# Designing a minibinder for a MarR-type helix-turn-helix protein

The surface in question belongs to an HTH marR-type domain-containing protein. It is a patch of helices and connecting loops, where hydrophobic leucine, valine and isoleucine side chains lie among positively charged lysines and an arginine. The partner is a helical minibinder of 65 residues.

Target sequence: MSNSIDAKYEASLARRPNSLARLLNLLKKDVDLRLIEKIQERGYINFKLGEMVLLVNIDAQGTINNELAKKARISKQAMSKVVKSLEAAGYISTRKHDTDNRASIIFLTEKGKELMINASDAVEEIHARYTAMIGEEDMLQLKRIMAKLYNSLDEK

Starting binder sequence: SNAEDLQDAIDHLRFLQSKVDPDSPVYKEAQALIDELQRKKANGGKLTDADADRILDIFNKVLLS

Backbone model:
């Protein structure tokens, strides 16, 4: 019968371990798991990765709620839950938009900035561990090439 | 509108599904919720707080999977 489909499928399996998509996913998961672990070690016990994704997308000047949902790639209803939790924990504050009372602007508090500084330090520790594993030259090239690819996606 | 909110949530869950292995538990959880929200949309229902909690839970699981 049709052996060509089976052969194509088997060939596709041979490509899977080294596919860019798989490698990116595995590396991202390792970074994310290590980051959460390090943040929890620093006293942020109940902090979840989804909350970090929201926080990292808040600009220094504040971020409008609809823009934050877009940046974090989260539904508006789910984002409202995270915002409420982060505000109750003291990491963010909100205020109404000056010209549109239906919009809100979300800001990091001093406590939220402190968390983000700790998160930045944790990322540096993770990068140092990777550098020890593959060497400074390879790590620098990896970061450079990834940035080059990402910047090419925008086509601004 | 209620239908737009449900569709937004469904679209978001399908995006989250695209980030994980189809055989994974979180993929199946997302699919189950998609099916429920599609039925709600067909019946004129609305996205509830409980639905939003489930979406957030799936979001966090996808980030770790």

Every structure and every effect on binding described here is predicted by computation, not measured. In each round a script changes one or more binder residues, and the result is compared with the working design, the best so far. At the outset, the prediction cannot place the binder on the target with confidence.

## The binder's first and third helices

Round 1 makes three changes in helix 3: aspartate 53 to asparagine, phenylalanine 59 to tyrosine and leucine 63 to tryptophan. The combination ranks worse. It removes a charge and enlarges two side chains, but neither version has a reliable placement, and the loss cannot be assigned to any one change.

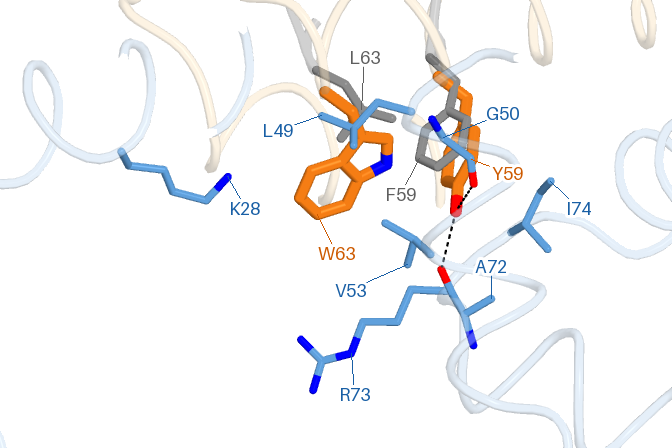
Phenylalanine 59 to tyrosine and leucine 63 to tryptophan near target Leu49, Gly50, Val53 and Ile74, with old side chains in gray, new ones in orange and target residues in blue. These views use one predicted model apiece and draw its polar contacts as dashes; a bond that most other predictions lack is treated as absent in the text.

Round 2 changes aspartate 8 to proline in helix 1, which is computed to be unfavorable. The binder's position remains uncertain, so contacts offer no explanation. Proline lacks the backbone NH that a helix uses for hydrogen bonding and may disturb this one.

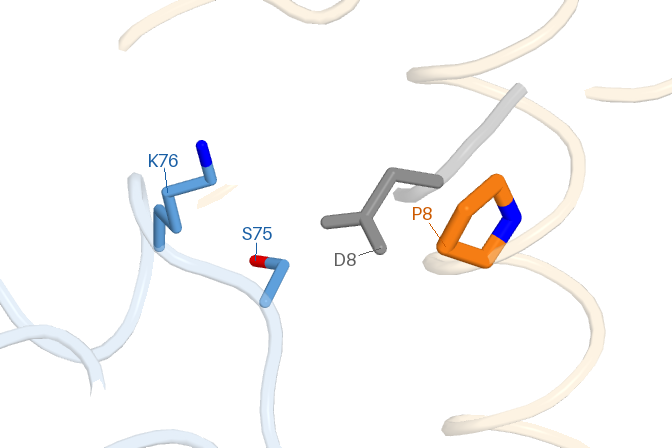
Aspartate 8 to proline, with target Ser75 and Lys76.

In round 3, alanine 52 to tyrosine, phenylalanine 59 to tyrosine and leucine 63 to phenylalanine together give a poorer predicted binder. This set of aromatic rings on helix 3 yields no dependable arrangement with the target, and their separate effects are unknown.

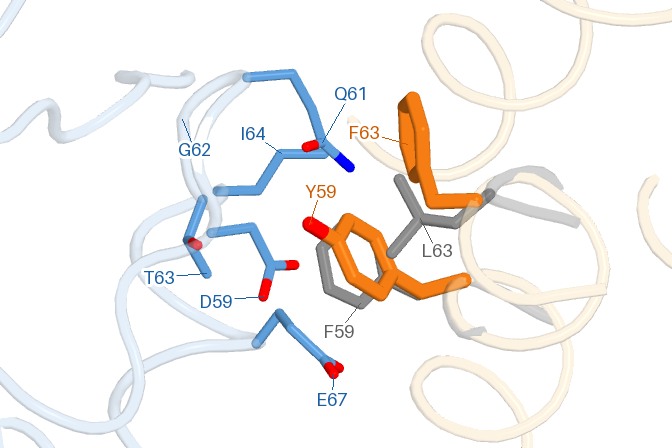
Phenylalanine 59 to tyrosine and leucine 63 to phenylalanine near target Asp59, Gln61, Thr63 and Glu67, with the old binder overlaid on the new pose.

Round 4 changes aspartate 49 to tryptophan, near the start of helix 3, and the variant is inferior by the score. A small acid gives way to a large, neutral ring system, with no trustworthy contacts before or after.

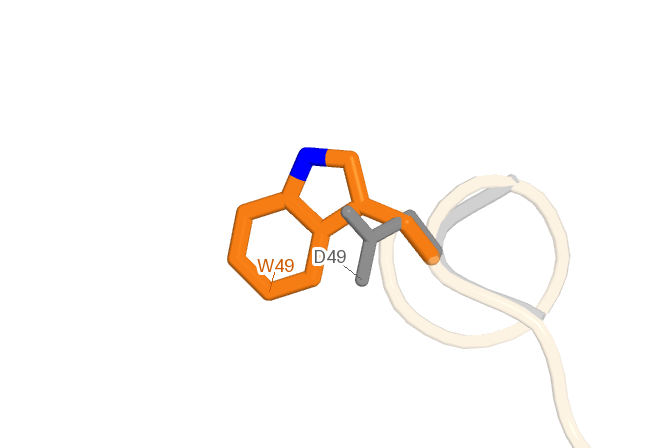
Aspartate 49 to tryptophan, with the old binder overlaid on the new pose and no target residue close enough to draw.

Aspartate 49 to tyrosine, in round 5, ranks worse. The placement is again unresolved. Both replacements at this position trade negative charge for aromatic bulk, which may be a poor exchange against a lysine-rich surface.

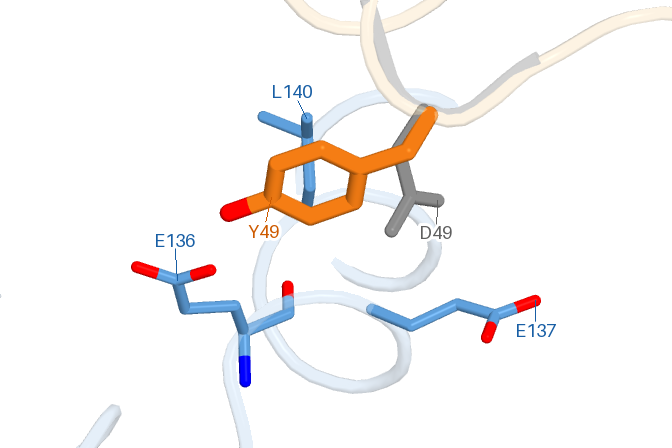
Aspartate 49 to tyrosine near target Glu136, Glu137 and Leu140, with the old binder overlaid on the new pose.

Round 6 changes aspartate 8 to glutamate and ranks about the same. The charge is preserved on a side chain one carbon longer, and the binder still has no settled position.

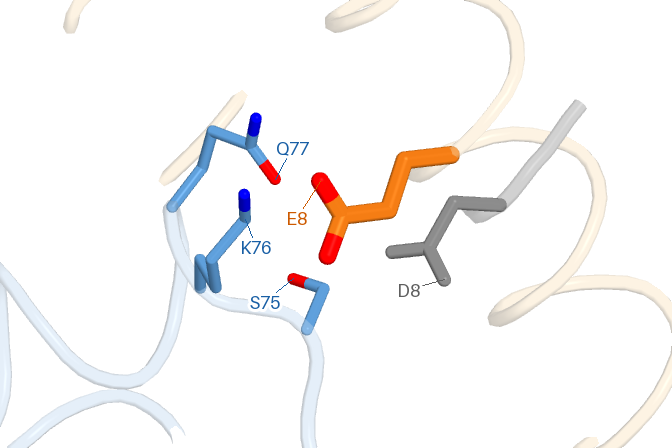
Aspartate 8 to glutamate, with target Ser75, Lys76 and Gln77.

In round 7, asparagine 60 to aspartate is computed to be roughly neutral. It adds a negative charge to helix 3 with little difference in shape, and the docking stays uncertain. The starting sequence remains the working design.

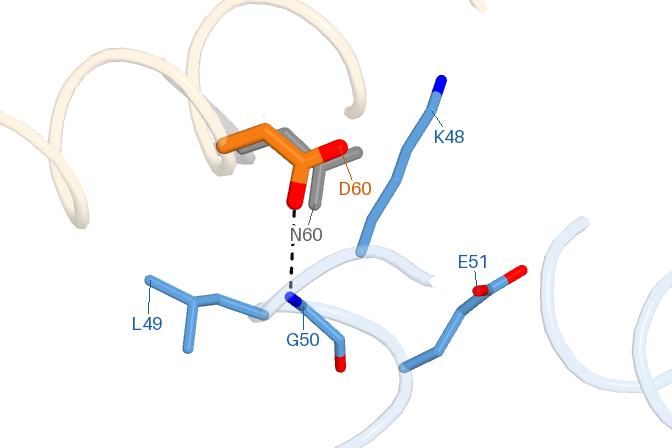
Asparagine 60 to aspartate, with target Lys48, Leu49, Gly50 and Glu51.

## Helix 3 and the target around Lys81

Round 8 changes alanine 52 to isoleucine, giving a far better predicted binder. The complex now has a well-defined structure, in which Ile52 rests against target Gln77, Ala78 and Lys81.

Alanine offers only a methyl group, whereas isoleucine can reach the small target Ala78 and the carbon portions of the glutamine and lysine beside it. A compact hydrophobic side chain here plausibly seats helix 3 against the target helix. Size alone may not suffice, since the tyrosine of round 3 brought no such placement, although it came with other changes. Ile52 joins the working design.

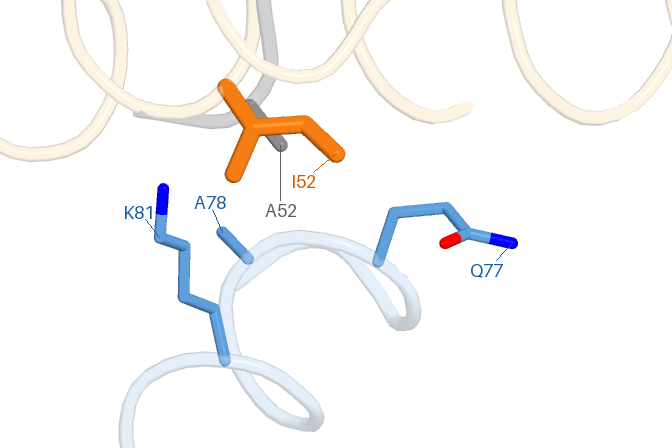
Alanine 52 to isoleucine, with target Gln77, Ala78 and Lys81.

Round 9 changes aspartate 53 to leucine and ranks far worse. In the working design, Asp53 forms a salt bridge with target Lys81. Leucine cannot pair with that positive charge, and the variant can no longer be placed reliably. The likely lesson is that one lysine asks for two kinds of partner: a hydrophobic group along its stem and an acid at its tip.

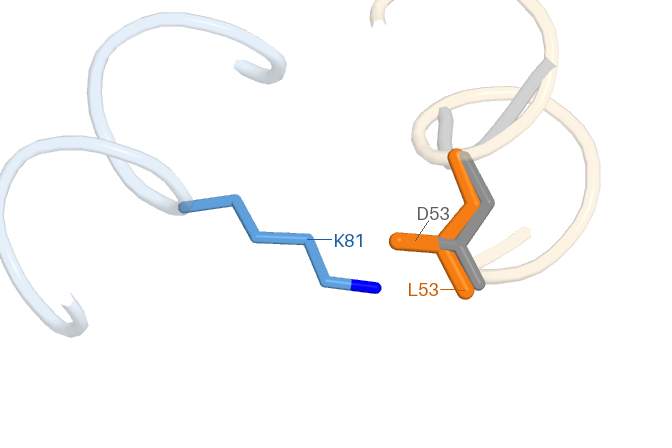
Aspartate 53 to leucine beside target Lys81, with the variant overlaid on the earlier design's pose.

## Helix 3 and the target around Gly50

Asparagine 60 to tyrosine, in round 10, is computed to be strongly unfavorable. Binder Asn60 lies against target Lys48 and hydrogen-bonds to the backbone of target Gly50. With tyrosine, the defined arrangement of the complex disappears. A bulky ring probably cannot fit a site where a small polar group approaches the backbone so closely.

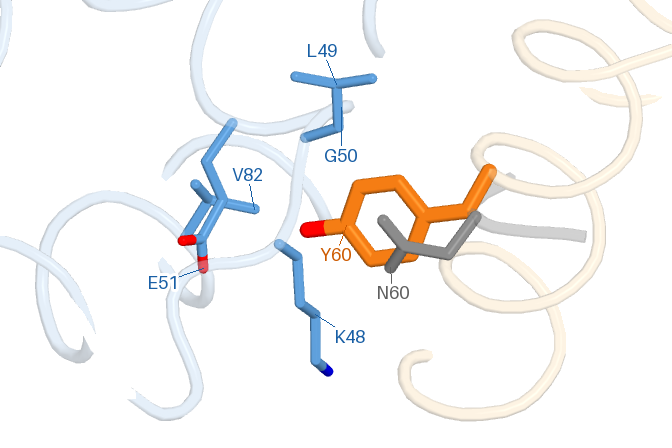
Asparagine 60 to tyrosine, with target Lys48, Leu49, Gly50, Glu51 and Val82.

Round 11 changes asparagine 60 to glutamate, and the result is superior by the score. Glu60 keeps the contact with target Lys48, adds one with Leu49, and hydrogen-bonds to the backbones of both Leu49 and Gly50. Elsewhere, binder His12 loses a hydrogen bond to the backbone of target Arg73.

These target residues sit where a loop enters a helix. Backbone NH groups in a helix's first turn lack partners within the helix, so they suit a carboxylate, and glutamate appears long enough to reach them. Glu60 is carried forward.

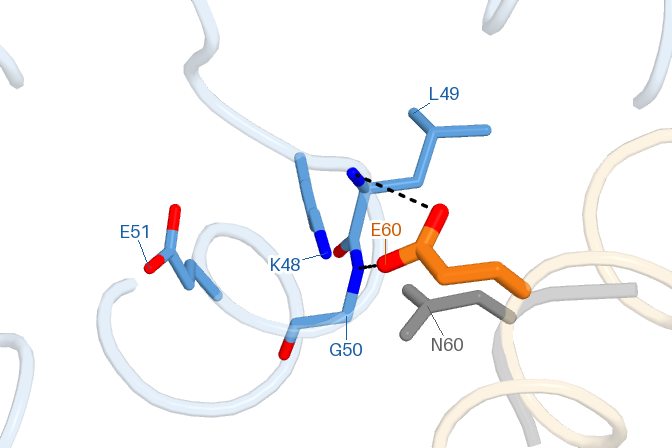
Asparagine 60 to glutamate, with target Lys48, Leu49, Gly50 and Glu51.

## The binder's loops and the edge of the interface

Round 12 changes serine 24 to alanine, with essentially no difference in rank. Neither side chain in this binder loop makes a lasting contact with the target, which fits the lack of effect. The working design keeps serine.

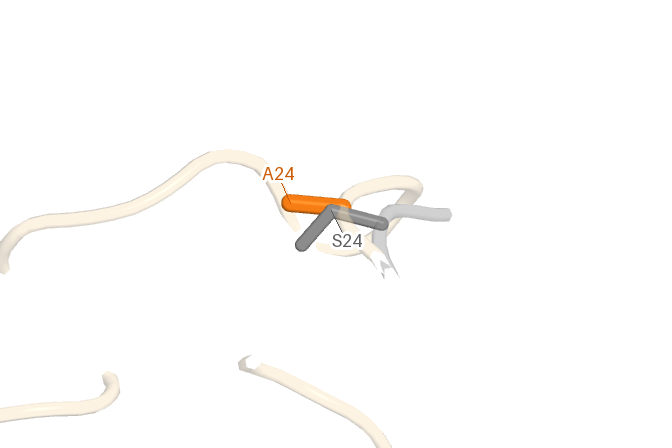
Serine 24 to alanine, with no target residue close enough to draw.

Round 13 combines lysine 19 to arginine, glycine 45 to glutamate and phenylalanine 59 to glutamine, producing a better predicted binder. Position 19 in helix 1 and position 45 in a loop have no persistent target contacts before or after. In helix 3, Phe59 lies against target Gly50, Val53 and Ile74, while Gln59 only grazes Gly50 and Ile74.

Less packing does not obviously explain a gain. Removing the ring might ease crowding, or the other changes might affect the binder's own fold or charge, but none is tested alone. All three enter the working design.

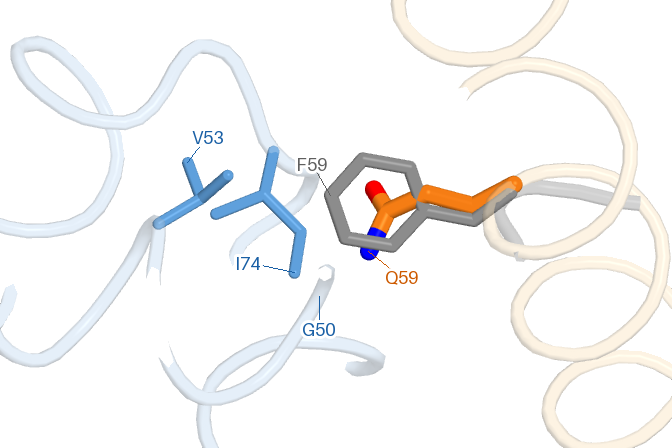
Phenylalanine 59 to glutamine, with target Gly50, Val53 and Ile74.

## Helix 1 and the target loop around Ser75

Histidine 12 to tryptophan, in round 14, is far inferior by the score. Binder His12 nestles against target Ile74 and Ser75, hydrogen-bonding to both the backbone and the side chain of the serine. With tryptophan there is no longer a convincing placement. Its double ring is probably too large for this close polar fit.

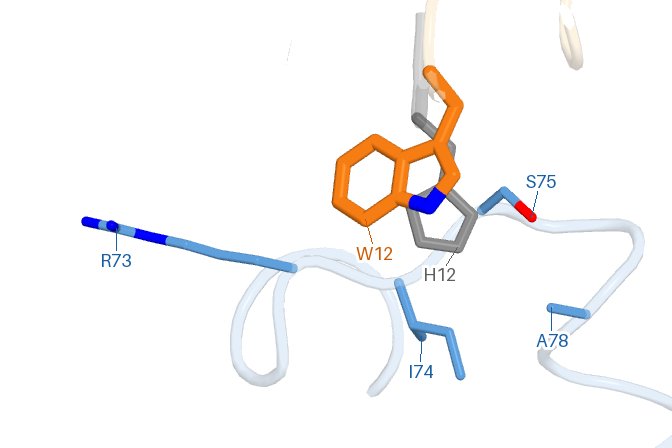
Histidine 12 to tryptophan, with target Arg73, Ile74, Ser75 and Ala78.

Round 15 changes histidine 12 to glutamate and ranks worse. Glu12 touches the same target residues, Ile74 and Ser75, and retains both kinds of hydrogen bond to the serine, so the contacts do not account for the drop. Histidine's flat ring may fill the space better, or a buried negative charge may be costly here.

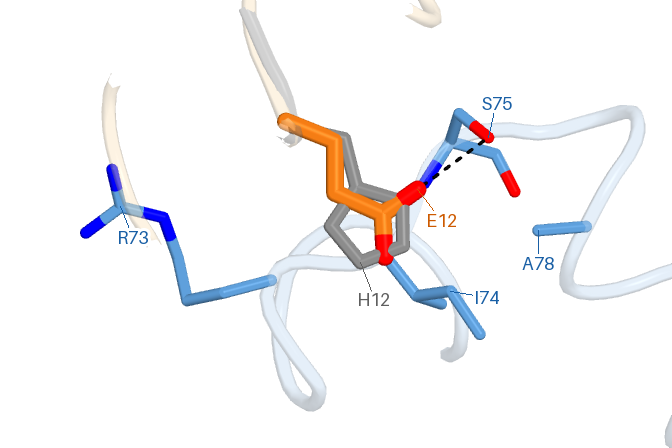
Histidine 12 to glutamate, with target Arg73, Ile74, Ser75 and Ala78.

In round 16, histidine 12 to tyrosine makes a much poorer predicted binder. Tyr12 contacts target Arg73, Ile74 and Ser75, but the hydrogen bonds to Ser75 are gone. Binder Ile52 also loses touch with target Ala78, suggesting that the larger ring shifts the binder.

Of the three replacements, the one that preserves the hydrogen bonds loses least. The position seems to need both polar groups in the right place and a modest size, and His12 stays.

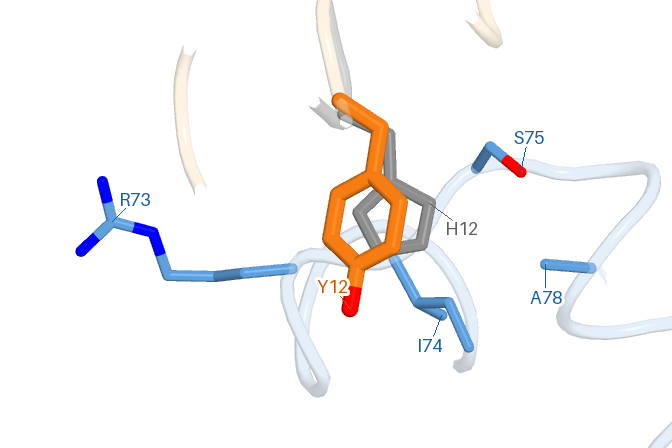
Histidine 12 to tyrosine, with target Arg73, Ile74, Ser75 and Ala78.

## The target backbone at Leu49, Gly50 and Lys76

Round 17 changes glutamate 60 to aspartate, which is computed to be unfavorable. Asp60 forms a salt bridge with target Lys48, but gives up Glu60's packing and its hydrogen bonds to the backbone of target Leu49 and Gly50. Because the charge is the same, reach is the likely difference. This also fits round 7, where adding charge without length made little difference, though that complex was poorly defined.

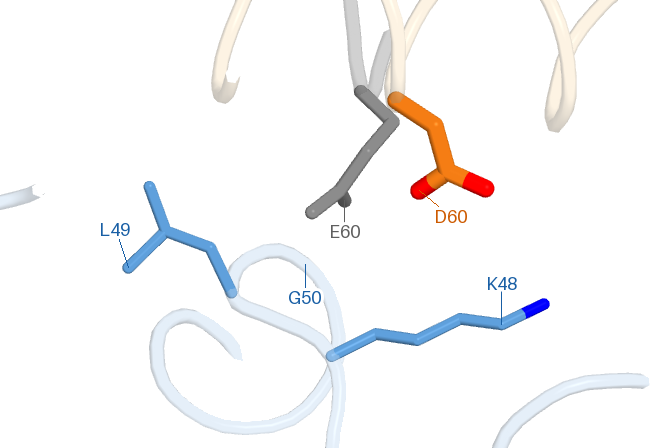
Glutamate 60 to aspartate, with target Lys48, Leu49 and Gly50.

Round 18 changes aspartate 8 to isoleucine and ranks far worse. Binder Asp8 touches target Ser75 and hydrogen-bonds to the backbone of target Lys76. Ile8 keeps the serine contact but loses the hydrogen bond, and at the other end of the interface binder Leu63 parts from target Val53.

Target Lys76 also begins a helix, so an acid probably serves here much as it does at position 60. The earlier changes at position 8 agree, with glutamate tolerated and proline not, although neither had a reliable structure.

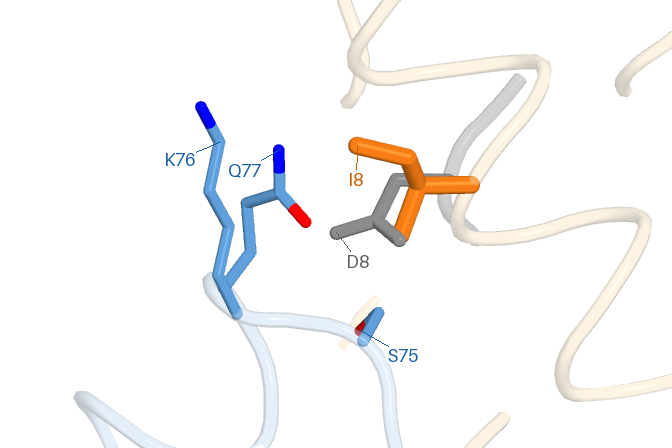
Aspartate 8 to isoleucine, with target Ser75, Lys76 and Gln77.

## The complete interface

The best design overall is the one from round 13. It carries alanine 52 to isoleucine, asparagine 60 to glutamate, lysine 19 to arginine, glycine 45 to glutamate and phenylalanine 59 to glutamine. It ranks far better than the start, and its interface is predicted with confidence.

Final binder sequence: SNAEDLQDAIDHLRFLQSRVDPDSPVYKEAQALIDELQRKKANGEKLTDADIDRILDIQEKVLLS

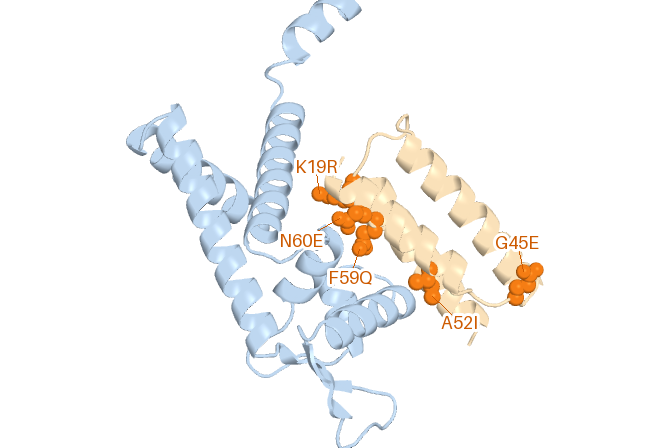
The whole final complex, with the target in pale blue, the binder in pale orange and the side chains that differ from the start as orange spheres.

## What this target wants from a binder

The predictions favor a hydrophobic stripe along binder helix 3, with a compact, branched side chain at position 52 against target Gln77, Ala78 and Lys81. Binder Leu56 continues the stripe over target Ala78, Lys81 and Val82, while Leu63 and Leu64 cover target Leu49, Val53 and Leu33. At the margins, binder Asp5 and Leu47 meet target Gln77, and Phe15 lies on target Arg73. Apart from Ile52, these are modelled contacts that no single change tests.

Around that stripe, the predictions favor precisely placed polar groups. Acids at binder positions 49 and 53 pair with target Lys81. Glutamate at 60 reaches the backbone of target Leu49 and Gly50, aspartate at 8 meets the backbone of target Lys76, and histidine at 12 hydrogen-bonds to target Ser75.

The changes to avoid, by these predictions, are large aromatic rings at binder positions 12, 49 and 60, hydrophobic replacements for the acids at 8 and 53, and proline at 8. Even close polar substitutes, such as aspartate for Glu60 or glutamate for His12, are expected to weaken binding.